Minibinder design against a leptin-like protein from Syngnathinae

The site on this leptin-like protein from Syngnathinae posed a problem of mixed chemistry. Its helices and loops presented leucine, isoleucine, proline and aromatic rings alongside polar side chains and backbone groups. A binder had to cover the greasy parts without leaving buried polar groups short of hydrogen-bond partners. All structures and outcomes described here came from computational prediction rather than measurement, and real binding may differ.

Target sequence: MEYITLAVLVFISHAWGTATAAHAPPNPVKMKHDIMWRSNQLLNKLVEKKYPNNATILGPPDQVDGLSSLTSLLEGYEDLIPSSESQVKAEIKSLKGFLDLWKKRHCGGDDRVKSTPAAGSALQLLQSYRTFVPIINVQAHLRVKNILTQLKDNKGNLDKC

Starting binder sequence: GEQEEEEEFLIEMIEQAEQFLKAMKEEIKKDGDEEDKEEVQEEIEEMRKMLRQARRRLRRMRR

In silico complex, binder last:
């Protein structure tokens, strides 16, 4: 499972990176369009997923604030989803991979925002209760769904580092 | 502040888990399919184990 996820991330990076010097690199509009398309596909799958009895998000809200918070939150919540959910974990990792490549291009490798505001207090709370698998699994799914909803509602998050 | 936020979060998590447990018990009463009932019963047992651990953790936080 983890090796398949890693191979998917490497393949995605190589697919975008195979635009060699003899060909124009993917333009920024296309890269962001591909990210939004993949994000919306994953969001649709999360919306269709059945949760127990009207499950609601517990704890403080996440605030997606640019690429650094988006990628950090996706990484954190993906890690909380159990390995039995390998397909959804792979899809989150794939989306994060596209976001990381875009972030590197758009933000120039500047990591100043990456280190401070990205992790929310809700993520830290859920991580401290990660052994409570049945409820933490539901919460992690709901949190990813909320994060992708925020991205859908404000595409400008792809322009802020 | 932070201990109160963590305590409140744990209380809410326990309450949501209790709601899930109630819903699963109601679902097993409706369904006649024995394979589905066995899976739901395993989930009920896992949730009960988690609830005992969560309640124990809450008591430790309040000391």
């Amino acid at each position: 499972m983890e090796y398949i996820t890693l191979a998917v991330l490497v393949f995605i990076s190589h697919a975008w990176g195979t635009a060699t010097a003899a060909h124009a690199p993917p333009n920024p509009v296309k890269m962001k369009h591909d990210i939004m398309w993949r994000s919306n596909q994953l969001l649709n799958k999360l919306v269709e997923k059945k949760y127990p009895n009207n499950a609601t998000i517990l704890g403080p809200p996440d605030q997606v604030d640019g690429l650094s918070s988006l990628t950090s939150l996706l990484e954190g919540y993906e890690d909380l989803i159990p390995s039995s959910e390998s397909q959804v974990k792979a899809e989150i990792k794939s989306l994060k991979g596209f976001l990381d490549l875009w972030k590197k291009r758009h933000c120039g490798g500047d990591d100043r925002v990456k280190s401070t505001p990205a992790a929310g207090s809700a993520l830290q709370l859920l991580q401290s209760y990660r052994t409570f698998v049945p409820i933490i699994n539901v919460q992690a799914h709901l949190r990813v769904k909320n994060i992708l909803t925020q991205l859908k509602d404000n595409k400008g998050n792809l322009d802020k580092c | 502040g932070e201990q109160e936020e963590e305590e409140e979060f744990l209380i809410e998590m326990i309450e949501q888990a209790e709601q899930f447990l109630k819903a699963m018990k109601e679902e097993i009463k409706k369904d006649g399919d024995e394979e589905d009932k066995e899976e739901v019963q395993e989930e009920i047992e896992e949730m009960r184990k988690m609830l005992r651990q969560a309640r124990r953790r809450l008591r430790r936080m309040r000391r």

The binder had 63 residues and met the target with two helices. On helix 1, E6, F9, L10, M13, Q16 and F20 ran across the target from L125 and Y129, past L58 and I135, to P52. On helix 2, E46, M47, M50, Q53, A54 and R57 faced the target stretch from S128 to I135. A script chose the swaps, all of them in the binder. Each mutant was built on and compared with the template, meaning the best design up to that point.

1. The short version for A to V at position 54 was likely no change in binding. This helix 2 alanine rested against the target's F132, and valine did the same. Small shifts elsewhere went both ways: the binder's R57 gained a hydrogen bond to target Y129, for example, while its M50 lost touch with target I135. The position appeared to have room for a larger nonpolar group without rewarding it. The starting design remained the template.

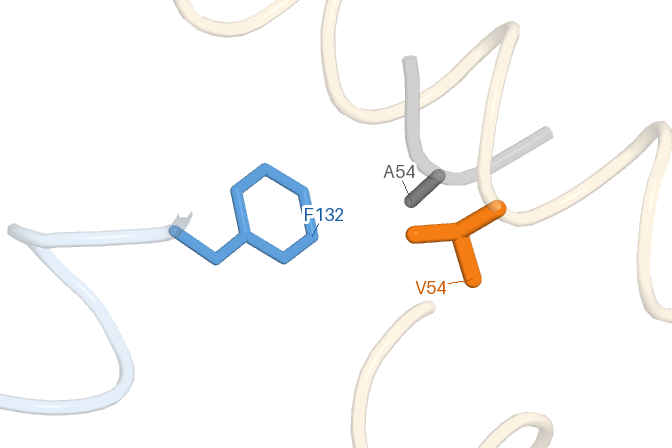
A to V at position 54 beside target F132, with the old side chain in gray, the new one in orange and target residues in blue. Each close-up shows one of several predicted models, with close polar atoms joined by dashes; a bond that most other predictions lack is treated as absent in the text.

2. With E to K at position 12 in place, the binder was predicted to match the template. The helix 1 glutamate only grazed the target's L58 and G59, and lysine grazed L58. Reversing the charge probably mattered little because the side chain lay at the rim, with no charged partner. The swap was not kept.

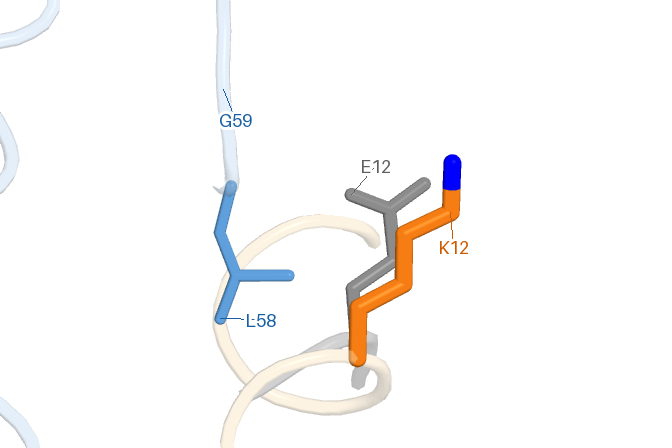
E to K at position 12, with target L58 and G59.

3. The binder was changed by M to Y at position 50, and the predicted result was weaker binding. The helix 2 methionine had lain against the target's F132 and I135. Tyrosine kept F132 and reached T131 and P134 but gave up I135, which the binder's Q16 also stopped touching. A flexible methionine may have followed this uneven surface better than a rigid ring could. Methionine stayed.

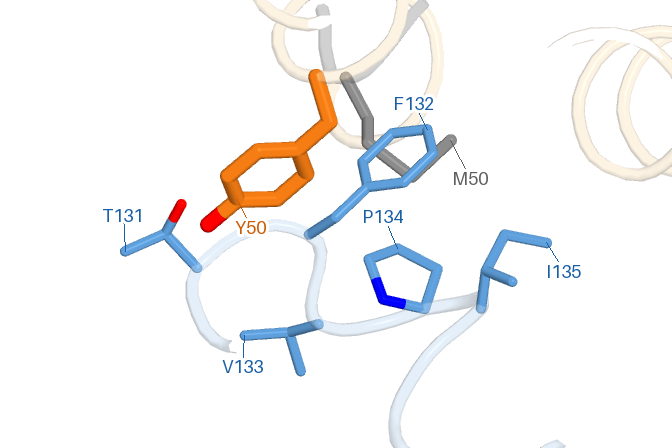
M to Y at position 50, with target T131, F132, P134 and I135.

4. Against the template, Q to M at position 53 together with A to L at position 54 likely tied on binding. Both helix 2 residues touched the target's F132 before and after, and leucine also reached Y129. Meanwhile, the binder's M13 lost its contact with that same F132. The added hydrophobic bulk seemed to redistribute the packing more than improve it, and neither swap was kept.

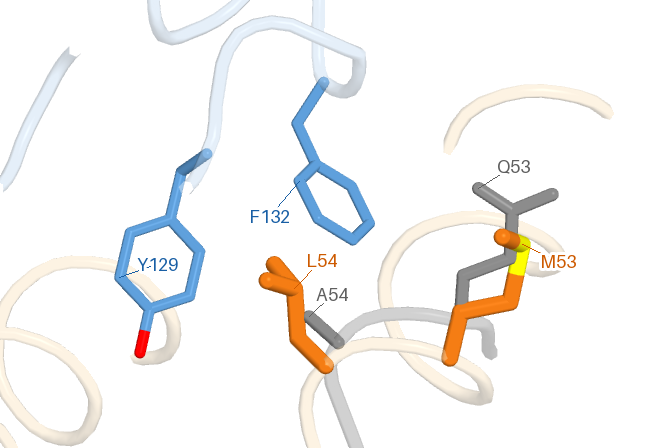
Q to M at position 53 and A to L at position 54, with target Y129 and F132.

5. The next mutant combined Q to V at position 53 with M to W at position 61, and the verdict was an impaired binder in the model. Valine maintained the glutamine's contact with the target's F132. Further along helix 2, methionine had brushed target Y129, whereas tryptophan found no lasting partner. The binder's R57 also lost its hydrogen bond to the backbone of target S128. Valine's poor fit to helical geometry could have contributed, but the two swaps could not be separated. Both were dropped.

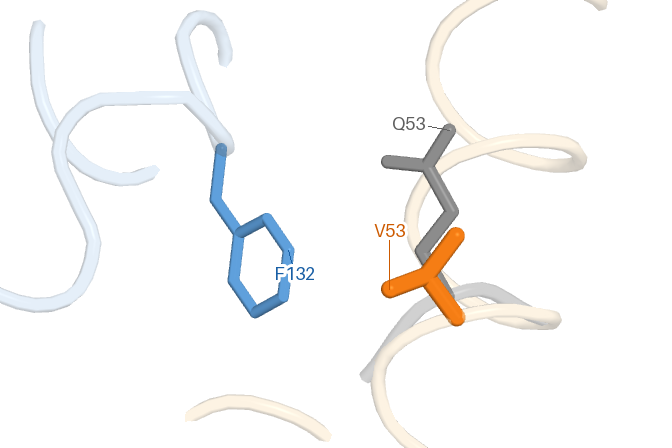
Q to V at position 53, with target F132.

6. The short version for Q to N at position 16 was likely worse binding. This helix 1 glutamine had hydrogen-bonded to the target's T56, at both backbone and side chain, and to Q139, while lying against L58 and I135. Asparagine retained only the L58 contact, and the binder's F20 lost touch with target A55 and V138. Asparagine carries the same amide on a chain one carbon shorter, so the loss suggested that reach was essential to these bonds. Glutamine stayed.

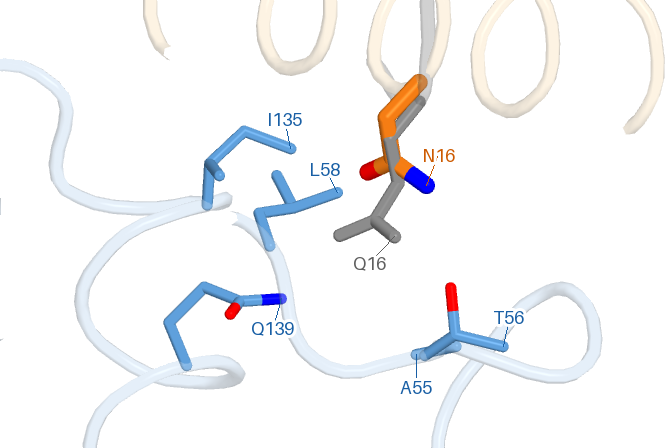
Q to N at position 16, with target A55, T56, L58, I135 and Q139.

7. With F to M at position 20 and D to E at position 31 in place, the binder was predicted to outbind the template. The helix 1 phenylalanine had touched the target's P52, A55, I135 and V138, while methionine touched only P52 and V138. Position 31, in the binder's loop, made no lasting target contact with either acid. The smaller footprint did not explain the gain. Methionine may have settled more easily at this end of the site, or glutamate may have suited the loop, but neither swap was tested alone. This mutant became the template, carrying both swaps forward.

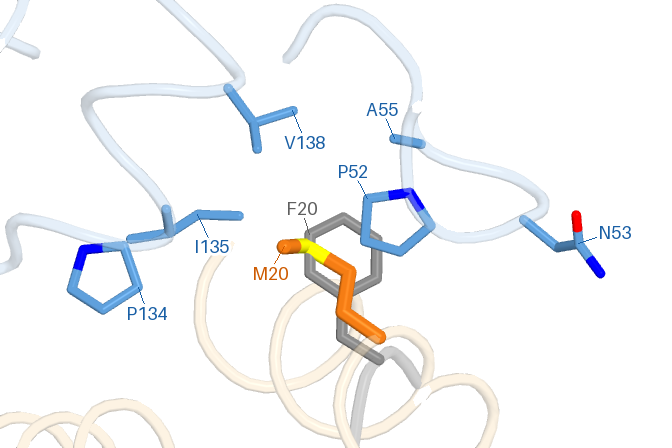
F to M at position 20, with target P52, A55, I135 and V138.

8. The binder was changed by M to N at position 13, and a large drop in predicted binding followed. The helix 1 methionine had sat among the target's L58, Y129, F132 and I135, in the middle of the hydrophobic patch. Asparagine kept L58, touched V133 and hydrogen-bonded to the backbone of F132, but the packing against the rings and I135 was gone. The binder's Q16 also lost its bond to target Q139. New hydrogen bonds, including one from binder E6 to target Y129, apparently could not pay for putting a short polar group in a greasy space. The swap was discarded.

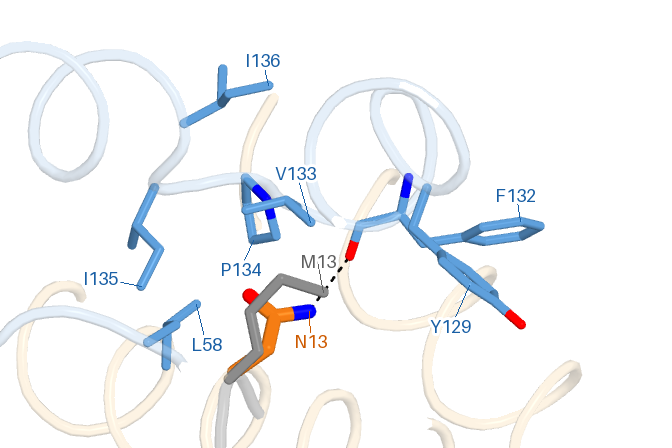
M to N at position 13, with target L58, Y129, F132, V133 and I135.

9. Against the template, M to A at position 50 likely lost on binding. In this template the methionine covered the target's F132, P134 and I135. Alanine still met F132 and P134 but fell short of I135. Both the larger tyrosine and the smaller alanine had now lost that isoleucine and fared worse, which suggested that reaching it was an important part of the methionine's role. The template was unchanged.

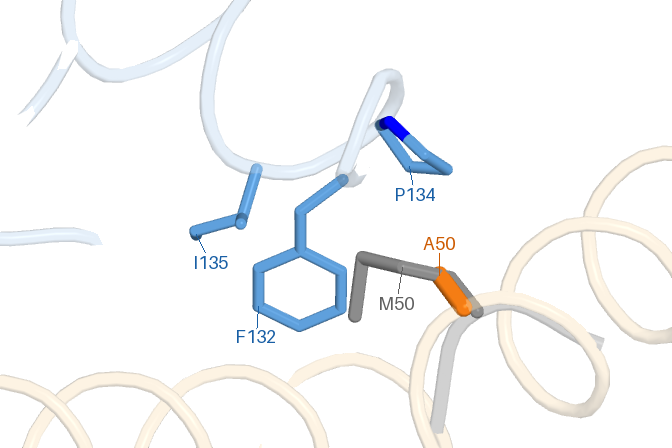
M to A at position 50, with target F132, P134 and I135.

10. For Q to E at position 16 combined with R to Y at position 57, the verdict was a severely impaired binder in the prediction. The model could not place this mutant on the target reliably, so its new contacts were unknown. The glutamine had bonded to target T56 and Q139, and the helix 2 arginine had bonded to the backbone of target S128 and leaned on Y129. Glutamate lacks the amide's hydrogen-bond donor and would bring a charge next to target L58 and I135. That made it a plausible cause, although the tyrosine could not be cleared. Neither swap was kept.

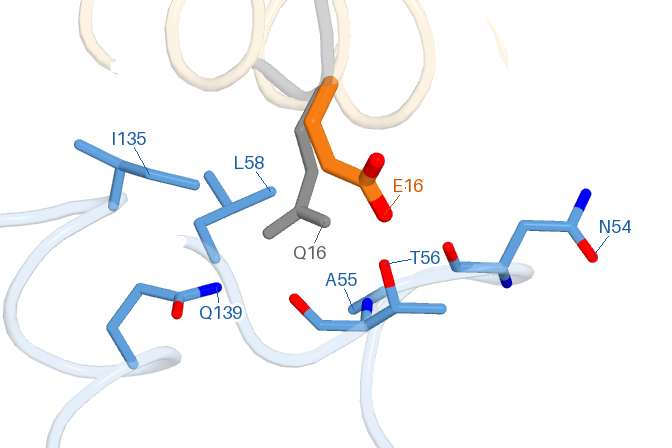
Q to E at position 16, with the mutant overlaid on the earlier design's pose and target A55, T56, L58, I135 and Q139 shown.

11. The short version for E to K at position 12, now made on the template carrying M20 and E31, was likely no change in binding. As before, glutamate skimmed the target's L58 and G59, and lysine skimmed only L58. The repeat supported the idea that this rim position accepted either charge. Glutamate stayed.

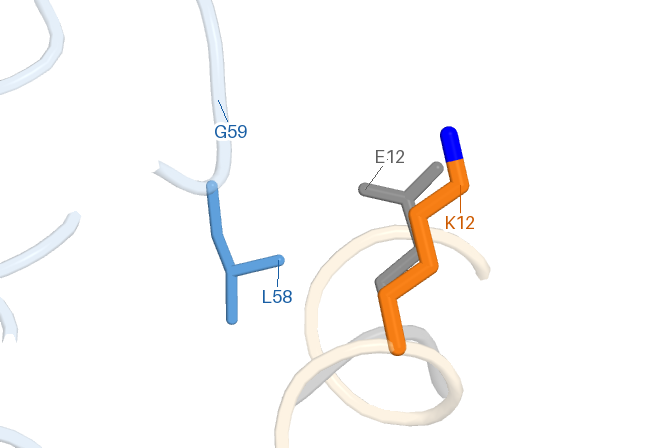
E to K at position 12, with target L58 and G59.

12. With F to V at position 9 and M to I at position 20 in place, the binder was predicted to fall far short of the template. The helix 1 phenylalanine had spanned the target's L58, G59, L125, L126 and Y129, whereas valine reached only L125. Isoleucine kept target P52 but lost V138, and the binder's Q16 lost its bond to the side chain of target T56. Both new residues branch close to the backbone and have less reach, so helix 1 may have loosened at both ends of the site. The cost could not be divided between them, and both were dropped.

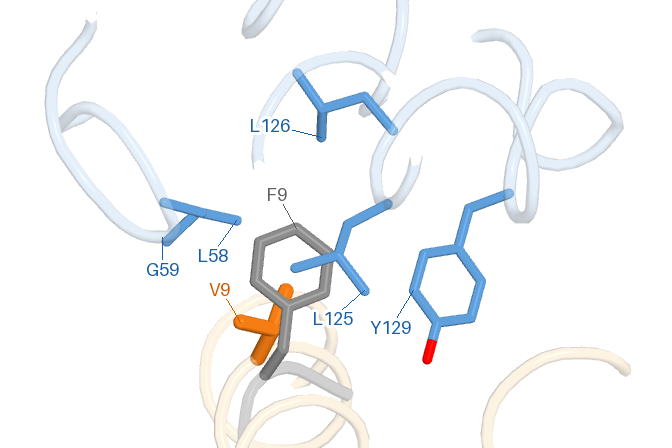
F to V at position 9, with target L58, G59, L125, L126 and Y129.

13. The binder was changed by R to E at position 57, with no net effect on predicted binding. The arginine's hydrogen bond to the backbone of target S128 and its contact with Y129 both disappeared, and glutamate made no lasting contact in their place. An exposed hydrogen bond competes with water, which may be why this one proved dispensable. The result also pointed suspicion toward position 16 in mutant 10, though tyrosine at 57 was never tested alone. Arginine stayed.

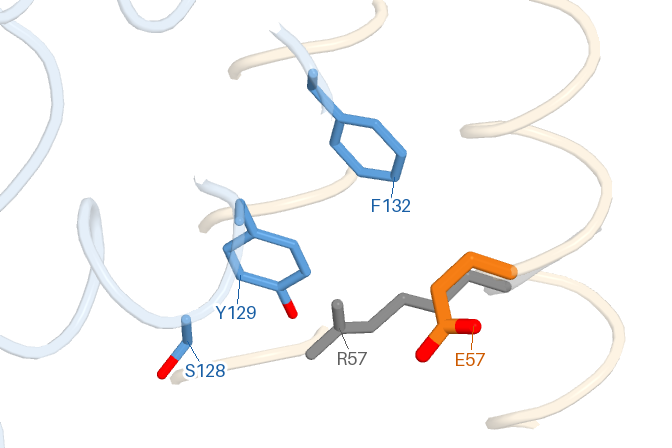
R to E at position 57, with target S128, Y129 and F132.

14. Against the template, E to K at position 6 likely won on binding. Near the start of helix 1, the glutamate had only glanced off the target's L125 and Y129. With lysine there, the binder's backbone at this position hydrogen-bonded to Y129. The binder's L10 gained contact with target F132 and its E12 settled against target L58, while its R57 moved from target Y129 to F132. No salt bridge appeared, so the benefit may have come from a slight reseating of the helix, perhaps helped by reduced charge repulsion in this glutamate-rich stretch of the binder. This mutant became the template.

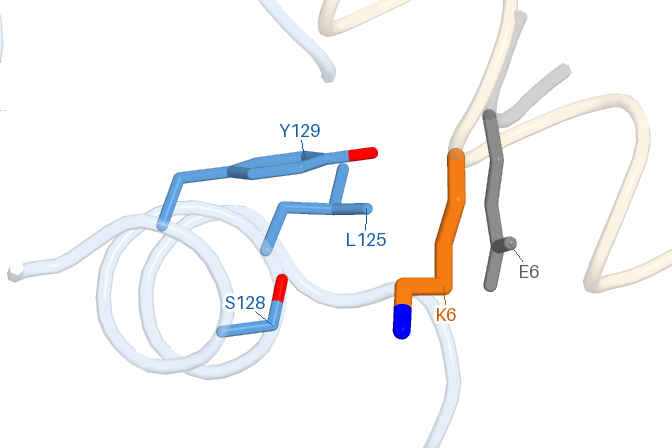
E to K at position 6, with target L125, S128 and Y129.

15. For A to T at position 23, the verdict was an equivalent binder in the model. The helix 1 alanine had lain just within reach of the target's P52 and N53, and threonine made firmer contact with P52. A small addition at the edge of the site apparently buried too little surface to matter. The swap was not kept.

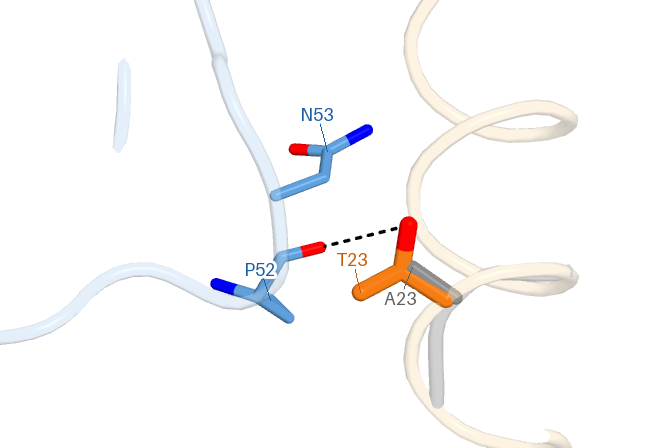
A to T at position 23, with target P52 and N53.

16. The short version for E to Q at position 27 was likely no change in binding. Neither side chain at this helix 1 position held any contact with the target. Removing a charge away from the interface seemed to have little to act on, and glutamate stayed.

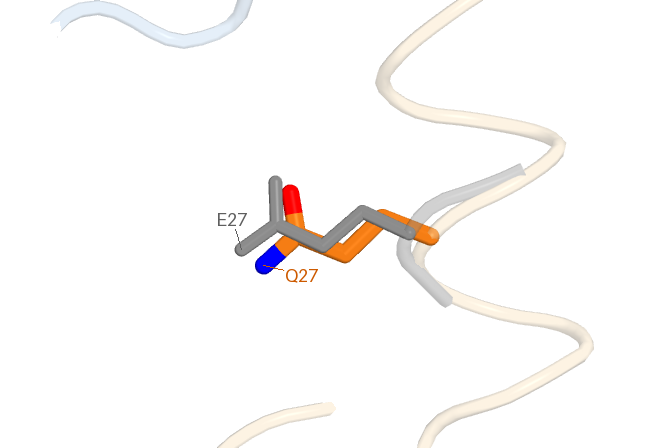
E to Q at position 27, with no target residue near enough to be drawn.

17. With F to A at position 9 in place, the binder was predicted to underperform the template. Like valine before it, alanine kept only the target's L125, giving up L58, G59, L126 and Y129. The binder's E12 also slipped off target L58, and a new contact between its M13 and target I136 did not make up the difference. This single swap isolated the value of the phenylalanine, whose broad ring probably served to bridge the target's loop and helix. Phenylalanine stayed.

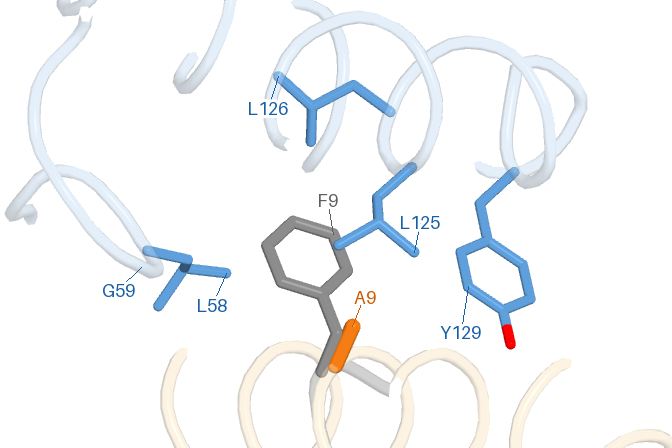
F to A at position 9, with target L58, G59, L125, L126 and Y129.

18. The binder was changed by L to W at position 10 and M to W at position 24, both on helix 1, and predicted binding fell sharply. Tryptophan at 10 touched the target's Y129 and F132, just as leucine had. Tryptophan at 24 pressed on target P52, which methionine had only brushed, and the binder's E12 lost contact with target L58. These contacts did not account for so large a drop. The bulky rings may have crowded the interface or the binder's own helices, and either could have been responsible. Both were discarded.

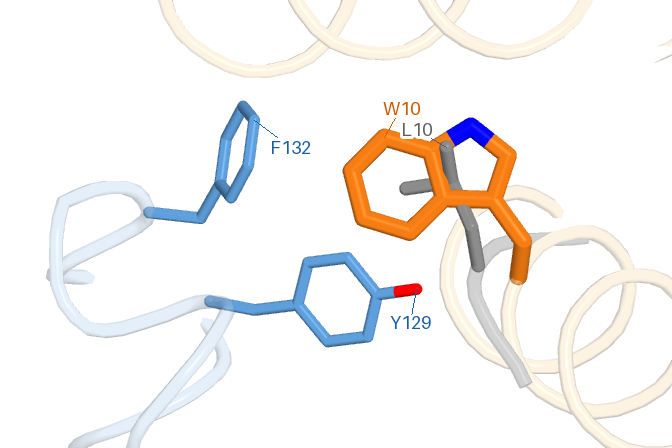
L to W at position 10, with target Y129 and F132.

The best design overall was mutant 14, which carried E to K at position 6, F to M at position 20 and D to E at position 31. It was predicted to bind far better than the starting design, and its interface was modelled with confidence.

Final binder sequence: GEQEEKEEFLIEMIEQAEQMLKAMKEEIKKEGDEEDKEEVQEEIEEMRKMLRQARRRLRRMRR

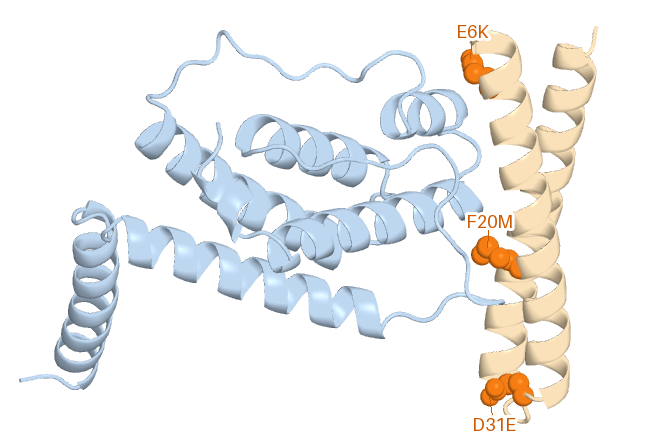
The final complex, with the target in pale blue, the binder in pale orange and the side chains that differ from the start as orange spheres.

The predictions favored a binder that covered this target's hydrophobic patch with well-fitted side chains and placed one precise polar anchor beside it. Position 9 called for a broad ring such as phenylalanine, spanning target L58 to L125, L126 and Y129. Positions 13 and 50 did best with long, flexible, nonpolar methionines that reached target I135. Position 16 favored glutamine, with the length and neutral amide to bond to target T56 and Q139. Around this core, the preferred design had leucine at 10 against target Y129 and F132, lysine at 6, and methionine at 20 against target P52, though that methionine's benefit was seen only together with glutamate at 31.

The model was largely indifferent to charge at 12, 27 and 57, and to modest extra bulk at 23 and 54. It disfavored shortening the side chains at 9, 13, 16 or 50, making 13 polar, and putting tyrosine at 50. The paired swaps also argued for caution with an acid at 16, with tryptophans at 10, 24 and 61, and with residues that branch near the backbone at 9, 20 and 53.